# Fitting a nanobody to a LexA family protein

The surface we are looking at belongs to a LexA family protein from Ralstonia syzygii. Our nanobody covers a patch of helices rich in hydrophobic side chains, along with a neighbouring loop. Every structure and binding effect here comes from computation, and none from laboratory measurement.

Here is the target: MNQKSLPLAGERSACPSFTDKQGQYLAFIWAYHLINGRAPAERDMQRFFGVTAPSVHHMVLNLERDGLLRRQAGIARSIELLVDHNCLPVLQPTQTVITSVLRY

And here is the starting nanobody: QVQLVESGGGLVQAGGSLRLSCAASGSTYRMVIAGWYRQAPGKERELVAAIFLVGDFPYYADSVKGRFTISRDNAKNTVYLQMNSLKPEDTAVYYCAAGLYRSRELYWGQGTQVTVSS

Computed backbone of the complex, before any changes:
Amino acid sequence: MNQKSLPLAGERSACPSFTDKQGQYLAFIWAYHLINGRAPAERDMQRFFGVTAPSVHHMVLNLERDGLLRRQAGIARSIELLVDHNCLPVLQPTQTVITSVLRY
Amino acid sequence: QVQLVESGGGLVQAGGSLRLSCAASGSTYRMVIAGWYRQAPGKERELVAAIFLVGDFPYYADSVKGRFTISRDNAKNTVYLQMNSLKPEDTAVYYCAAGLYRSRELYWGQGTQVTVSS
Repeated sequence: MNQKSLPLAGERSACPSFTDKQGQYLAFIWAYHLINGRAPAERDMQRFFGVTAPSVHHMVLNLERDGLLRRQAGIARSIELLVDHNCLPVLQPTQTVITSVLRY
Repeated sequence: QVQLVESGGGLVQAGGSLRLSCAASGSTYRMVIAGWYRQAPGKERELVAAIFLVGDFPYYADSVKGRFTISRDNAKNTVYLQMNSLKPEDTAVYYCAAGLYRSRELYWGQGTQVTVSS
């Protein structure tokens, strides 16, 4: 492949691979930004997913490592998604709330 | 692809209550998040409350926490904003908005006026 002939503007987007769990974080980050006009803080993800701060932070670093988002370390709400919104999965219910509803 | 119709606005004295409704129609199965914004004259439109429709997870601006409650009725495709302990600074046009799965932008209602008198 010639590096100067690489597709540029107008090239079709290809959806990157990511795990189901990664996809849920990406979908949340997108939805949060859409309505709030800014990226979520890691605490917003802790609250939504019901997980610990280290768990969220590890996921954010994993997403960054996999090229699915970029961020500025030490700067709150600096996450920028690198995945086209057309590639994002449907946001799934949190296990606690939906499981309770289904069991009734 | 989604139409949003607000209702329930009006004139109320300070300390009073109002309940806003936002009825959604169209491709409502695509809705991921819905919310209420408000805009007072000369001010920027601001988010008041939002709800992630999966799991009914609410989010509030600091200025309304403890006074306003967002909720929804899935069977009616309707999102509500219960506004209690209203203050004159709550006076604004209130807009319903929805974010749809794989949509780039919010869909907006036409707005409903809320006026809180002293």

We number residues sequentially along each chain, without an antibody numbering scheme. Each replacement is made in the binder, on the best design so far.

## Phenylalanine 52 to glutamate

Replacing phenylalanine 52 with glutamate is expected to lower affinity sharply. This CDR2 ring nestles among the target's Phe28, Ala31, Tyr32, Phe48 and Leu91. With glutamate, no reliable complex emerges, probably because a charge is costly to bury in such greasy surroundings. We keep phenylalanine.

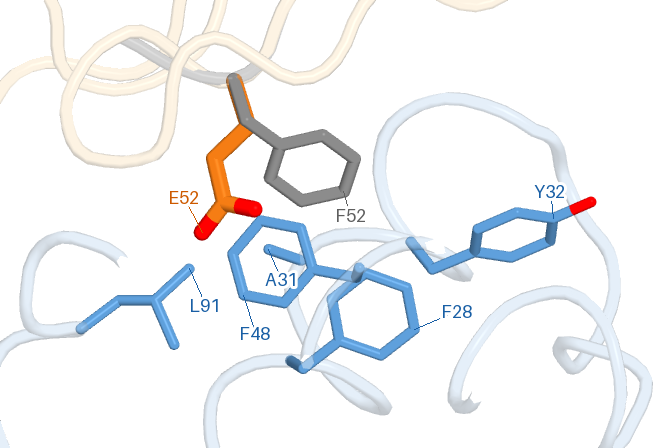
Phenylalanine 52 to glutamate, overlaid on the earlier pose, with the old side chain gray, the new one orange and target Phe28, Ala31, Tyr32, Phe48 and Leu91 blue. Each close-up shows one of several predicted models, with close polar atoms joined by dashes; only those that persist from model to model count as bonds in the text.

## Leucine 106 to aspartate

The binder bearing leucine 106 to aspartate is predicted to engage the target far less tightly. Leu106, in CDR3, rests against target Leu34 and Ile35, while the variant finds no convincing placement. Those hydrocarbon neighbours presumably cannot repay a carboxylate for the water it must shed. Leucine stays.

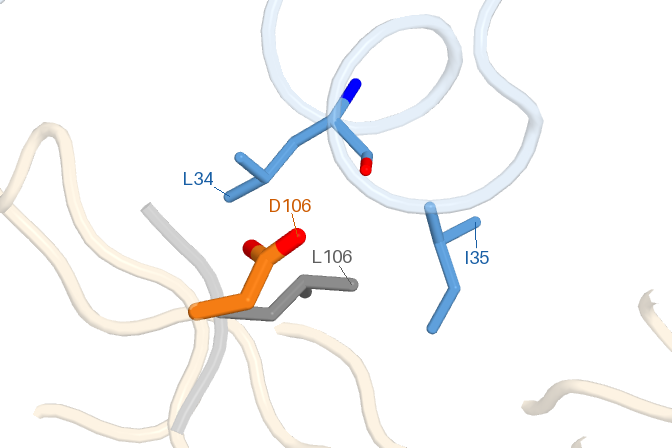
Leucine 106 to aspartate, overlaid on the earlier pose beside target Leu34 and Ile35.

## Isoleucine 33 to valine

Isoleucine 33 to valine appears to improve predicted binding. Both side chains reach from CDR1 to target Ile35, and the binder's Tyr37 actually stops packing against that residue. The contacts don't explain the gain, though a shorter side chain may fit more comfortably. We carry valine forward.

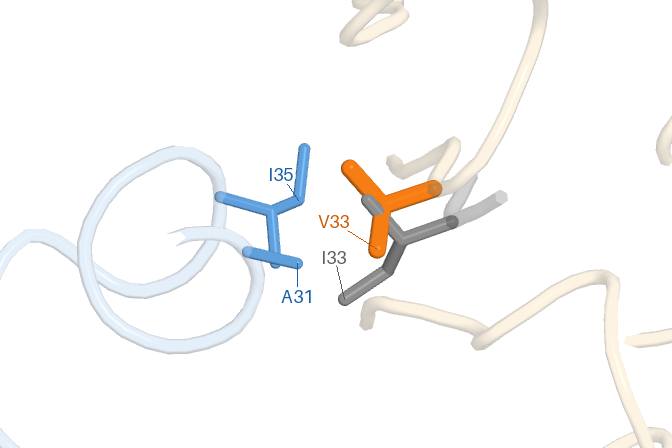
Isoleucine 33 to valine, near target Ala31 and Ile35.

## Arginine 102 to glutamine

It would seem that arginine 102 to glutamine leaves computed affinity about where it was. In CDR3, Arg102 lies against target Asn86, hydrogen-bonds to the backbone of Asn86 and Leu88, and uses its own backbone to bond with His85. Glutamine reproduces all of this, suggesting that the charge is dispensable. We stay with arginine.

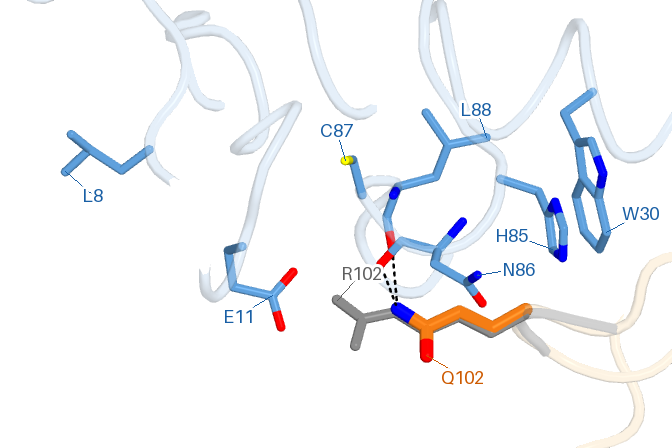
Arginine 102 to glutamine, with target residues including His85, Asn86 and Leu88.

## Serine 103 to glycine

With serine 103 to glycine, one would expect binding about as tight as in the best design so far. Either residue at this CDR3 position only grazes target Trp30, Leu34 and His85, so the hydroxyl probably contributes little. Serine remains.

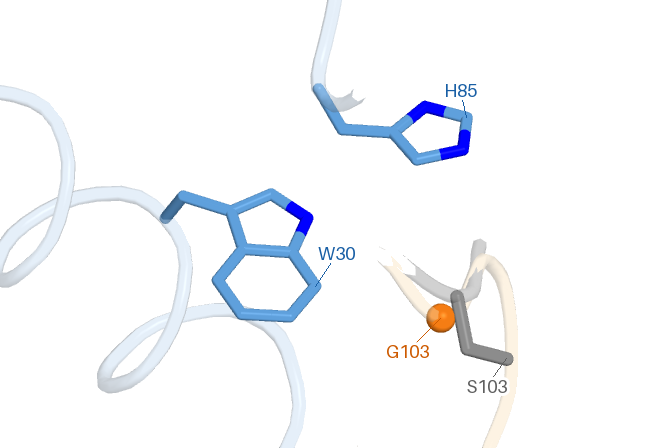
Serine 103 to glycine, beside target Trp30 and His85.

## Glycine 55 to asparagine

Changing glycine 55 to asparagine is expected to raise affinity. Glycine makes no lasting contact from this part of CDR2, whereas asparagine leans on target Phe48. An amide can lie against an aromatic ring while staying partly in water, which may explain the benefit. Asn55 joins Val33 in the best design so far.

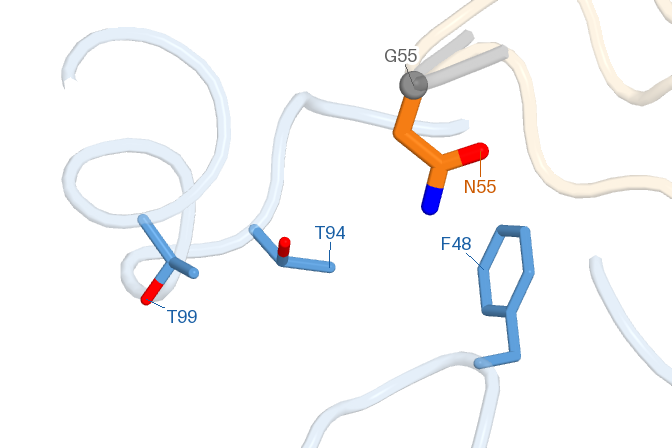
Glycine 55 to asparagine, with target Phe48, Thr94 and Thr99.

## Arginine 102 to glutamine, alongside Asn55

The binder bearing arginine 102 to glutamine, now alongside Asn55, is predicted to hold on about as tightly as the best design so far. Glutamine keeps the contacts with target His85 and Asn86 but drops the bond to Leu88. Meanwhile, the binder's Tyr59 shifts from target Asn36 to Tyr32 and Asp44. We retain arginine.

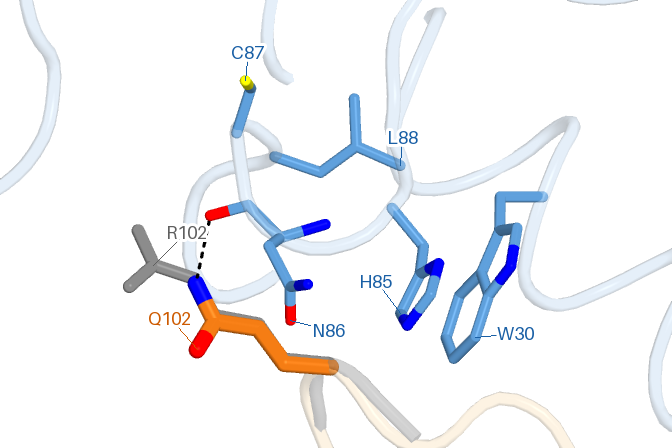
Arginine 102 to glutamine, with target Trp30, His85, Asn86, Cys87 and Leu88.

## Valine 33 to methionine

Valine 33 to methionine appears to impair predicted binding. In the current model, valine touches target Ala31 and Ile35; methionine keeps only Ile35. Other contacts rearrange, with the binder's Phe52 losing target Tyr32 and its Leu106 losing Ile35. Since valine also outperforms isoleucine, we can infer that this space favors a compact side chain. Valine stays.

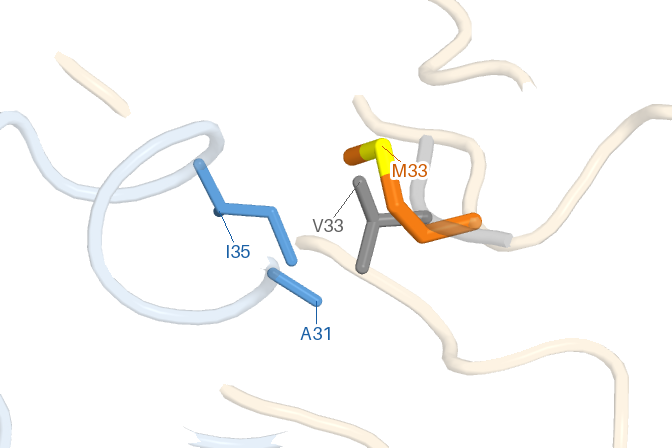
Valine 33 to methionine, beside target Ala31 and Ile35.

## Leucine 106 to serine

It would seem that leucine 106 to serine leaves computed affinity much lower. Serine hydrogen-bonds to the backbone of target Leu34 but gives up leucine's packing against Leu34 and Ile35. The binder's Arg102 also loses its bond to His85, and new contacts from its Tyr37 and Tyr59 don't compensate. Taken with aspartate, this suggests that hydrophobic bulk is what matters here, so we keep leucine.

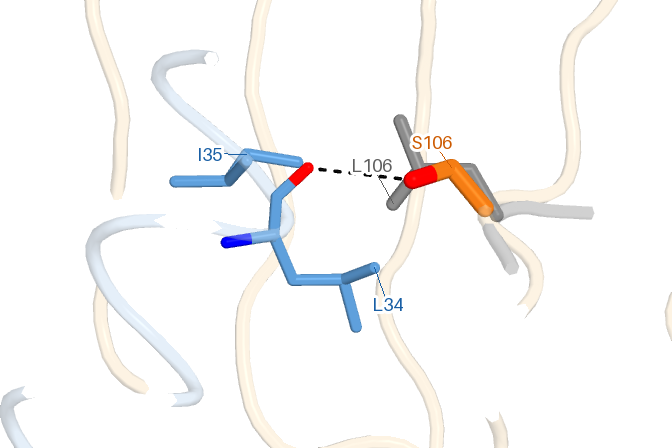
Leucine 106 to serine, beside target Leu34 and Ile35.

## Serine 103 to glutamine

One would expect the serine 103 to glutamine variant to bind about as tightly as the best design so far. The longer side chain still only brushes target Trp30, Leu34 and His85. Neither shrinking nor lengthening this residue seems to matter, and we leave it as serine.

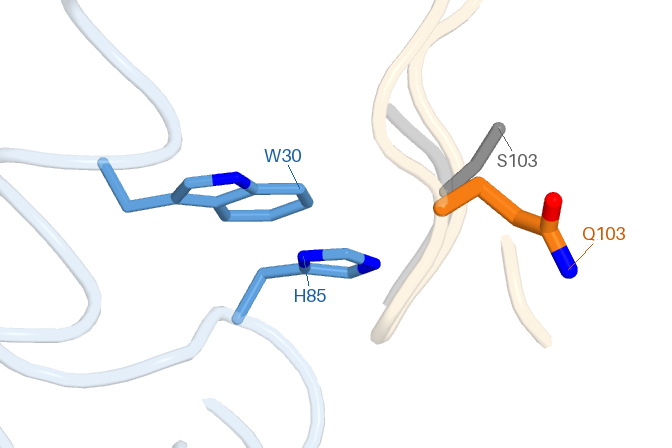
Serine 103 to glutamine, near target Trp30 and His85.

## Glycine 35 to tryptophan

Replacing glycine 35 with tryptophan is expected to lower affinity severely. The binder's Gly35, in CDR1, is just within reach of the target's Ile35, and with tryptophan there is no trustworthy pose. Most likely the large ring has no room, a reminder that a faint contact need not mean spare space. Glycine remains.

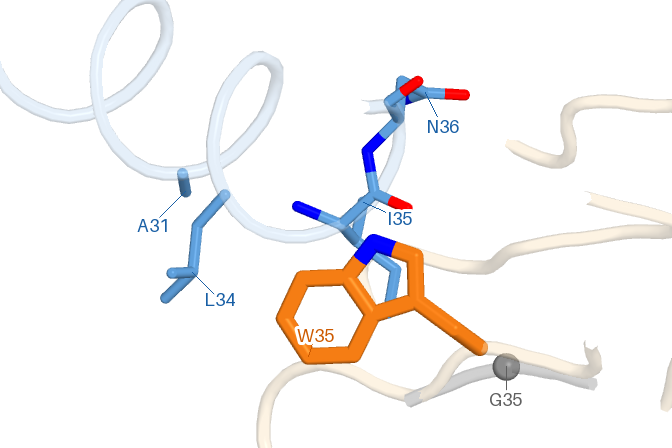
Glycine 35 to tryptophan, overlaid on the earlier pose near target Ala31, Leu34, Ile35 and Asn36.

## Phenylalanine 57 to aspartate

The binder bearing phenylalanine 57 to aspartate is predicted to engage the target about as tightly as the best design so far. The CDR2 ring lies against target Arg47 and Phe48. Aspartate still touches Phe48 and forms a salt bridge with Arg47, which also gains a bond to the backbone of the binder's Pro58. These polar contacts may offset the lost ring, but we do not adopt the replacement.

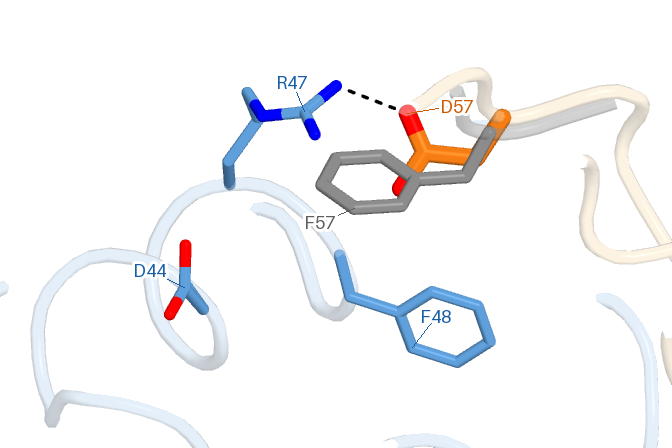
Phenylalanine 57 to aspartate, with target Asp44, Arg47 and Phe48.

## Arginine 102 to lysine

Arginine 102 to lysine appears to have no real effect on predicted binding. Lysine preserves the backbone bond to target His85 and the packing on Asn86, but loses the hydrogen bonds to the backbone of Asn86 and Leu88. The binder's Tyr59 also leaves target Asn36. The lost bonds seem to be worth little, perhaps because water can replace them. Arginine stays.

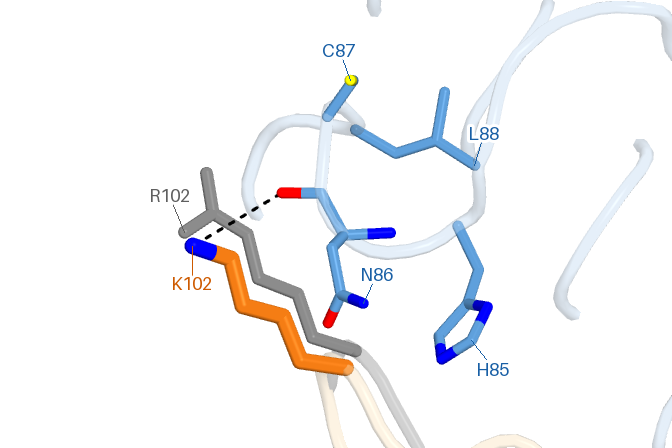
Arginine 102 to lysine, with target His85, Asn86, Cys87 and Leu88.

## Phenylalanine 57 to valine

It would seem that phenylalanine 57 to valine leaves computed affinity higher. Valine still touches target Arg47 and Phe48, and now look at its neighbours in the binder. Asn55 hydrogen-bonds to the backbone of Phe48, the Pro58 backbone bonds to Arg47, and Tyr59 trades target Asn36 for Phe28. A smaller residue may let CDR2 settle closer, with valine suiting Phe48 better than aspartate does. We carry Val57 forward.

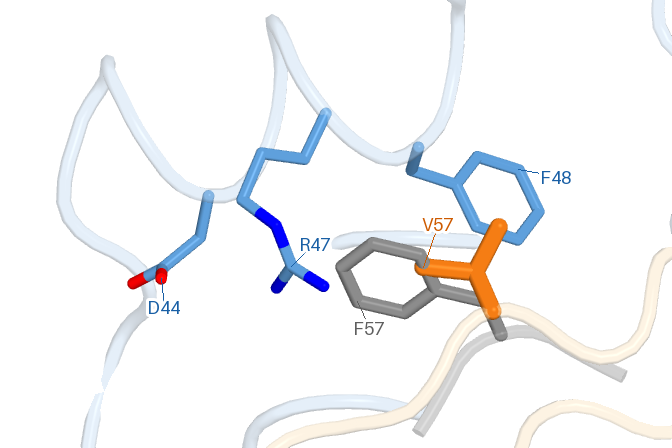
Phenylalanine 57 to valine, with target Asp44, Arg47 and Phe48.

## Arginine 102 to histidine

With arginine 102 to histidine, one would expect much the same binding as in the best design so far. Histidine still lies against target Asn86 and bonds to the Leu88 backbone, but the hydrogen bonds to His85 and Asn86 disappear. The binder's Tyr101 switches its bond from the backbone of target Leu88 to that of Leu91. This loop seems to accommodate varied polar partners, and we keep arginine.

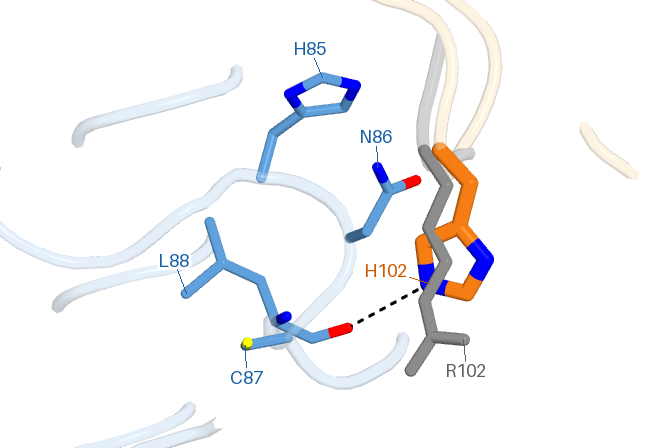
Arginine 102 to histidine, with target His85, Asn86, Cys87 and Leu88.

## Proline 58 to aspartate

Changing proline 58 to aspartate is expected to leave affinity essentially intact. Aspartate keeps this CDR2 position's backbone bond to target Arg47 and adds a salt bridge to it. The cost of shedding water, or of losing proline's rigidity, may cancel that attraction. Proline remains.

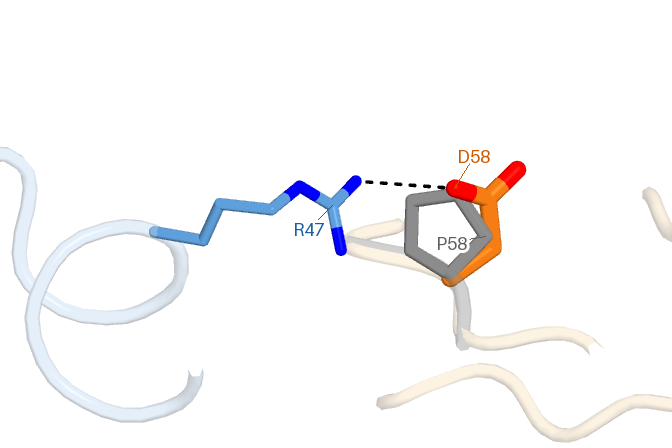
Proline 58 to aspartate, beside target Arg47.

## Alanine 50 to threonine

The binder bearing alanine 50 to threonine is predicted to engage the target about as tightly as the best design so far. Alanine, in CDR2, touches target Ile35. Threonine does too, and also packs against Asn36 and hydrogen-bonds to it. That bond may simply replace one to water, and we keep alanine.

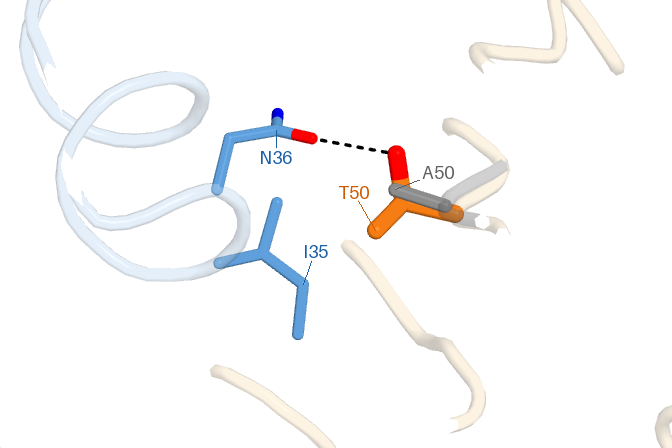
Alanine 50 to threonine, beside target Ile35 and Asn36.

## What this target wants from a binder

The best design overall combines isoleucine 33 to valine, glycine 55 to asparagine and phenylalanine 57 to valine. It is predicted to bind far better than the starting nanobody, with a confidently modelled interface.

Here is its sequence: QVQLVESGGGLVQAGGSLRLSCAASGSTYRMVVAGWYRQAPGKERELVAAIFLVNDVPYYADSVKGRFTISRDNAKNTVYLQMNSLKPEDTAVYYCAAGLYRSRELYWGQGTQVTVSS

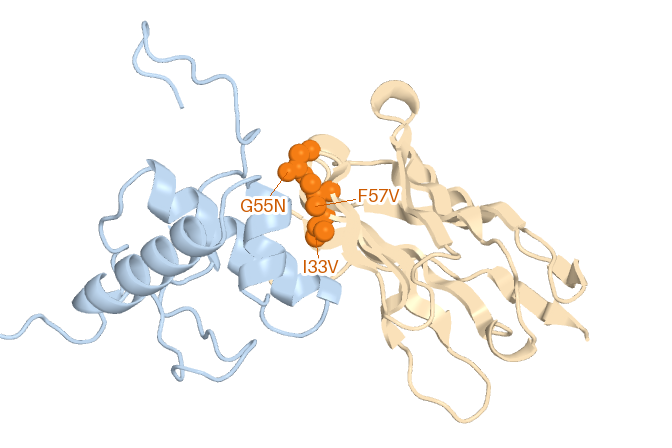
The whole final complex, with the target pale blue, the binder pale orange and the side chains that differ from the start as orange spheres.

The predictions favor hydrophobic anchors: the binder's Phe52 among target Phe28, Ala31, Tyr32, Phe48 and Leu91, and its Leu106 against Leu34 and Ile35. Around the target's Ile35, they favor small binder residues, with valine at 33 and glycine at 35. Beside target Arg47 and Phe48, they favor the binder's asparagine at 55 and a compact, nonpolar valine at 57.

The binder's Tyr37, Leu47, Val54, Tyr59, Tyr101 and Arg104 also make contact, though we have not tested replacements there. Its position 102 accepts several polar side chains, and 103 tolerates both smaller and larger ones.

What the predictions discourage is an acid at either anchor, a small polar residue at 106, or extra bulk at binder positions 33 and 35. And as positions 50, 57 and 58 show us, a new hydrogen bond or salt bridge is not enough by itself to raise predicted affinity.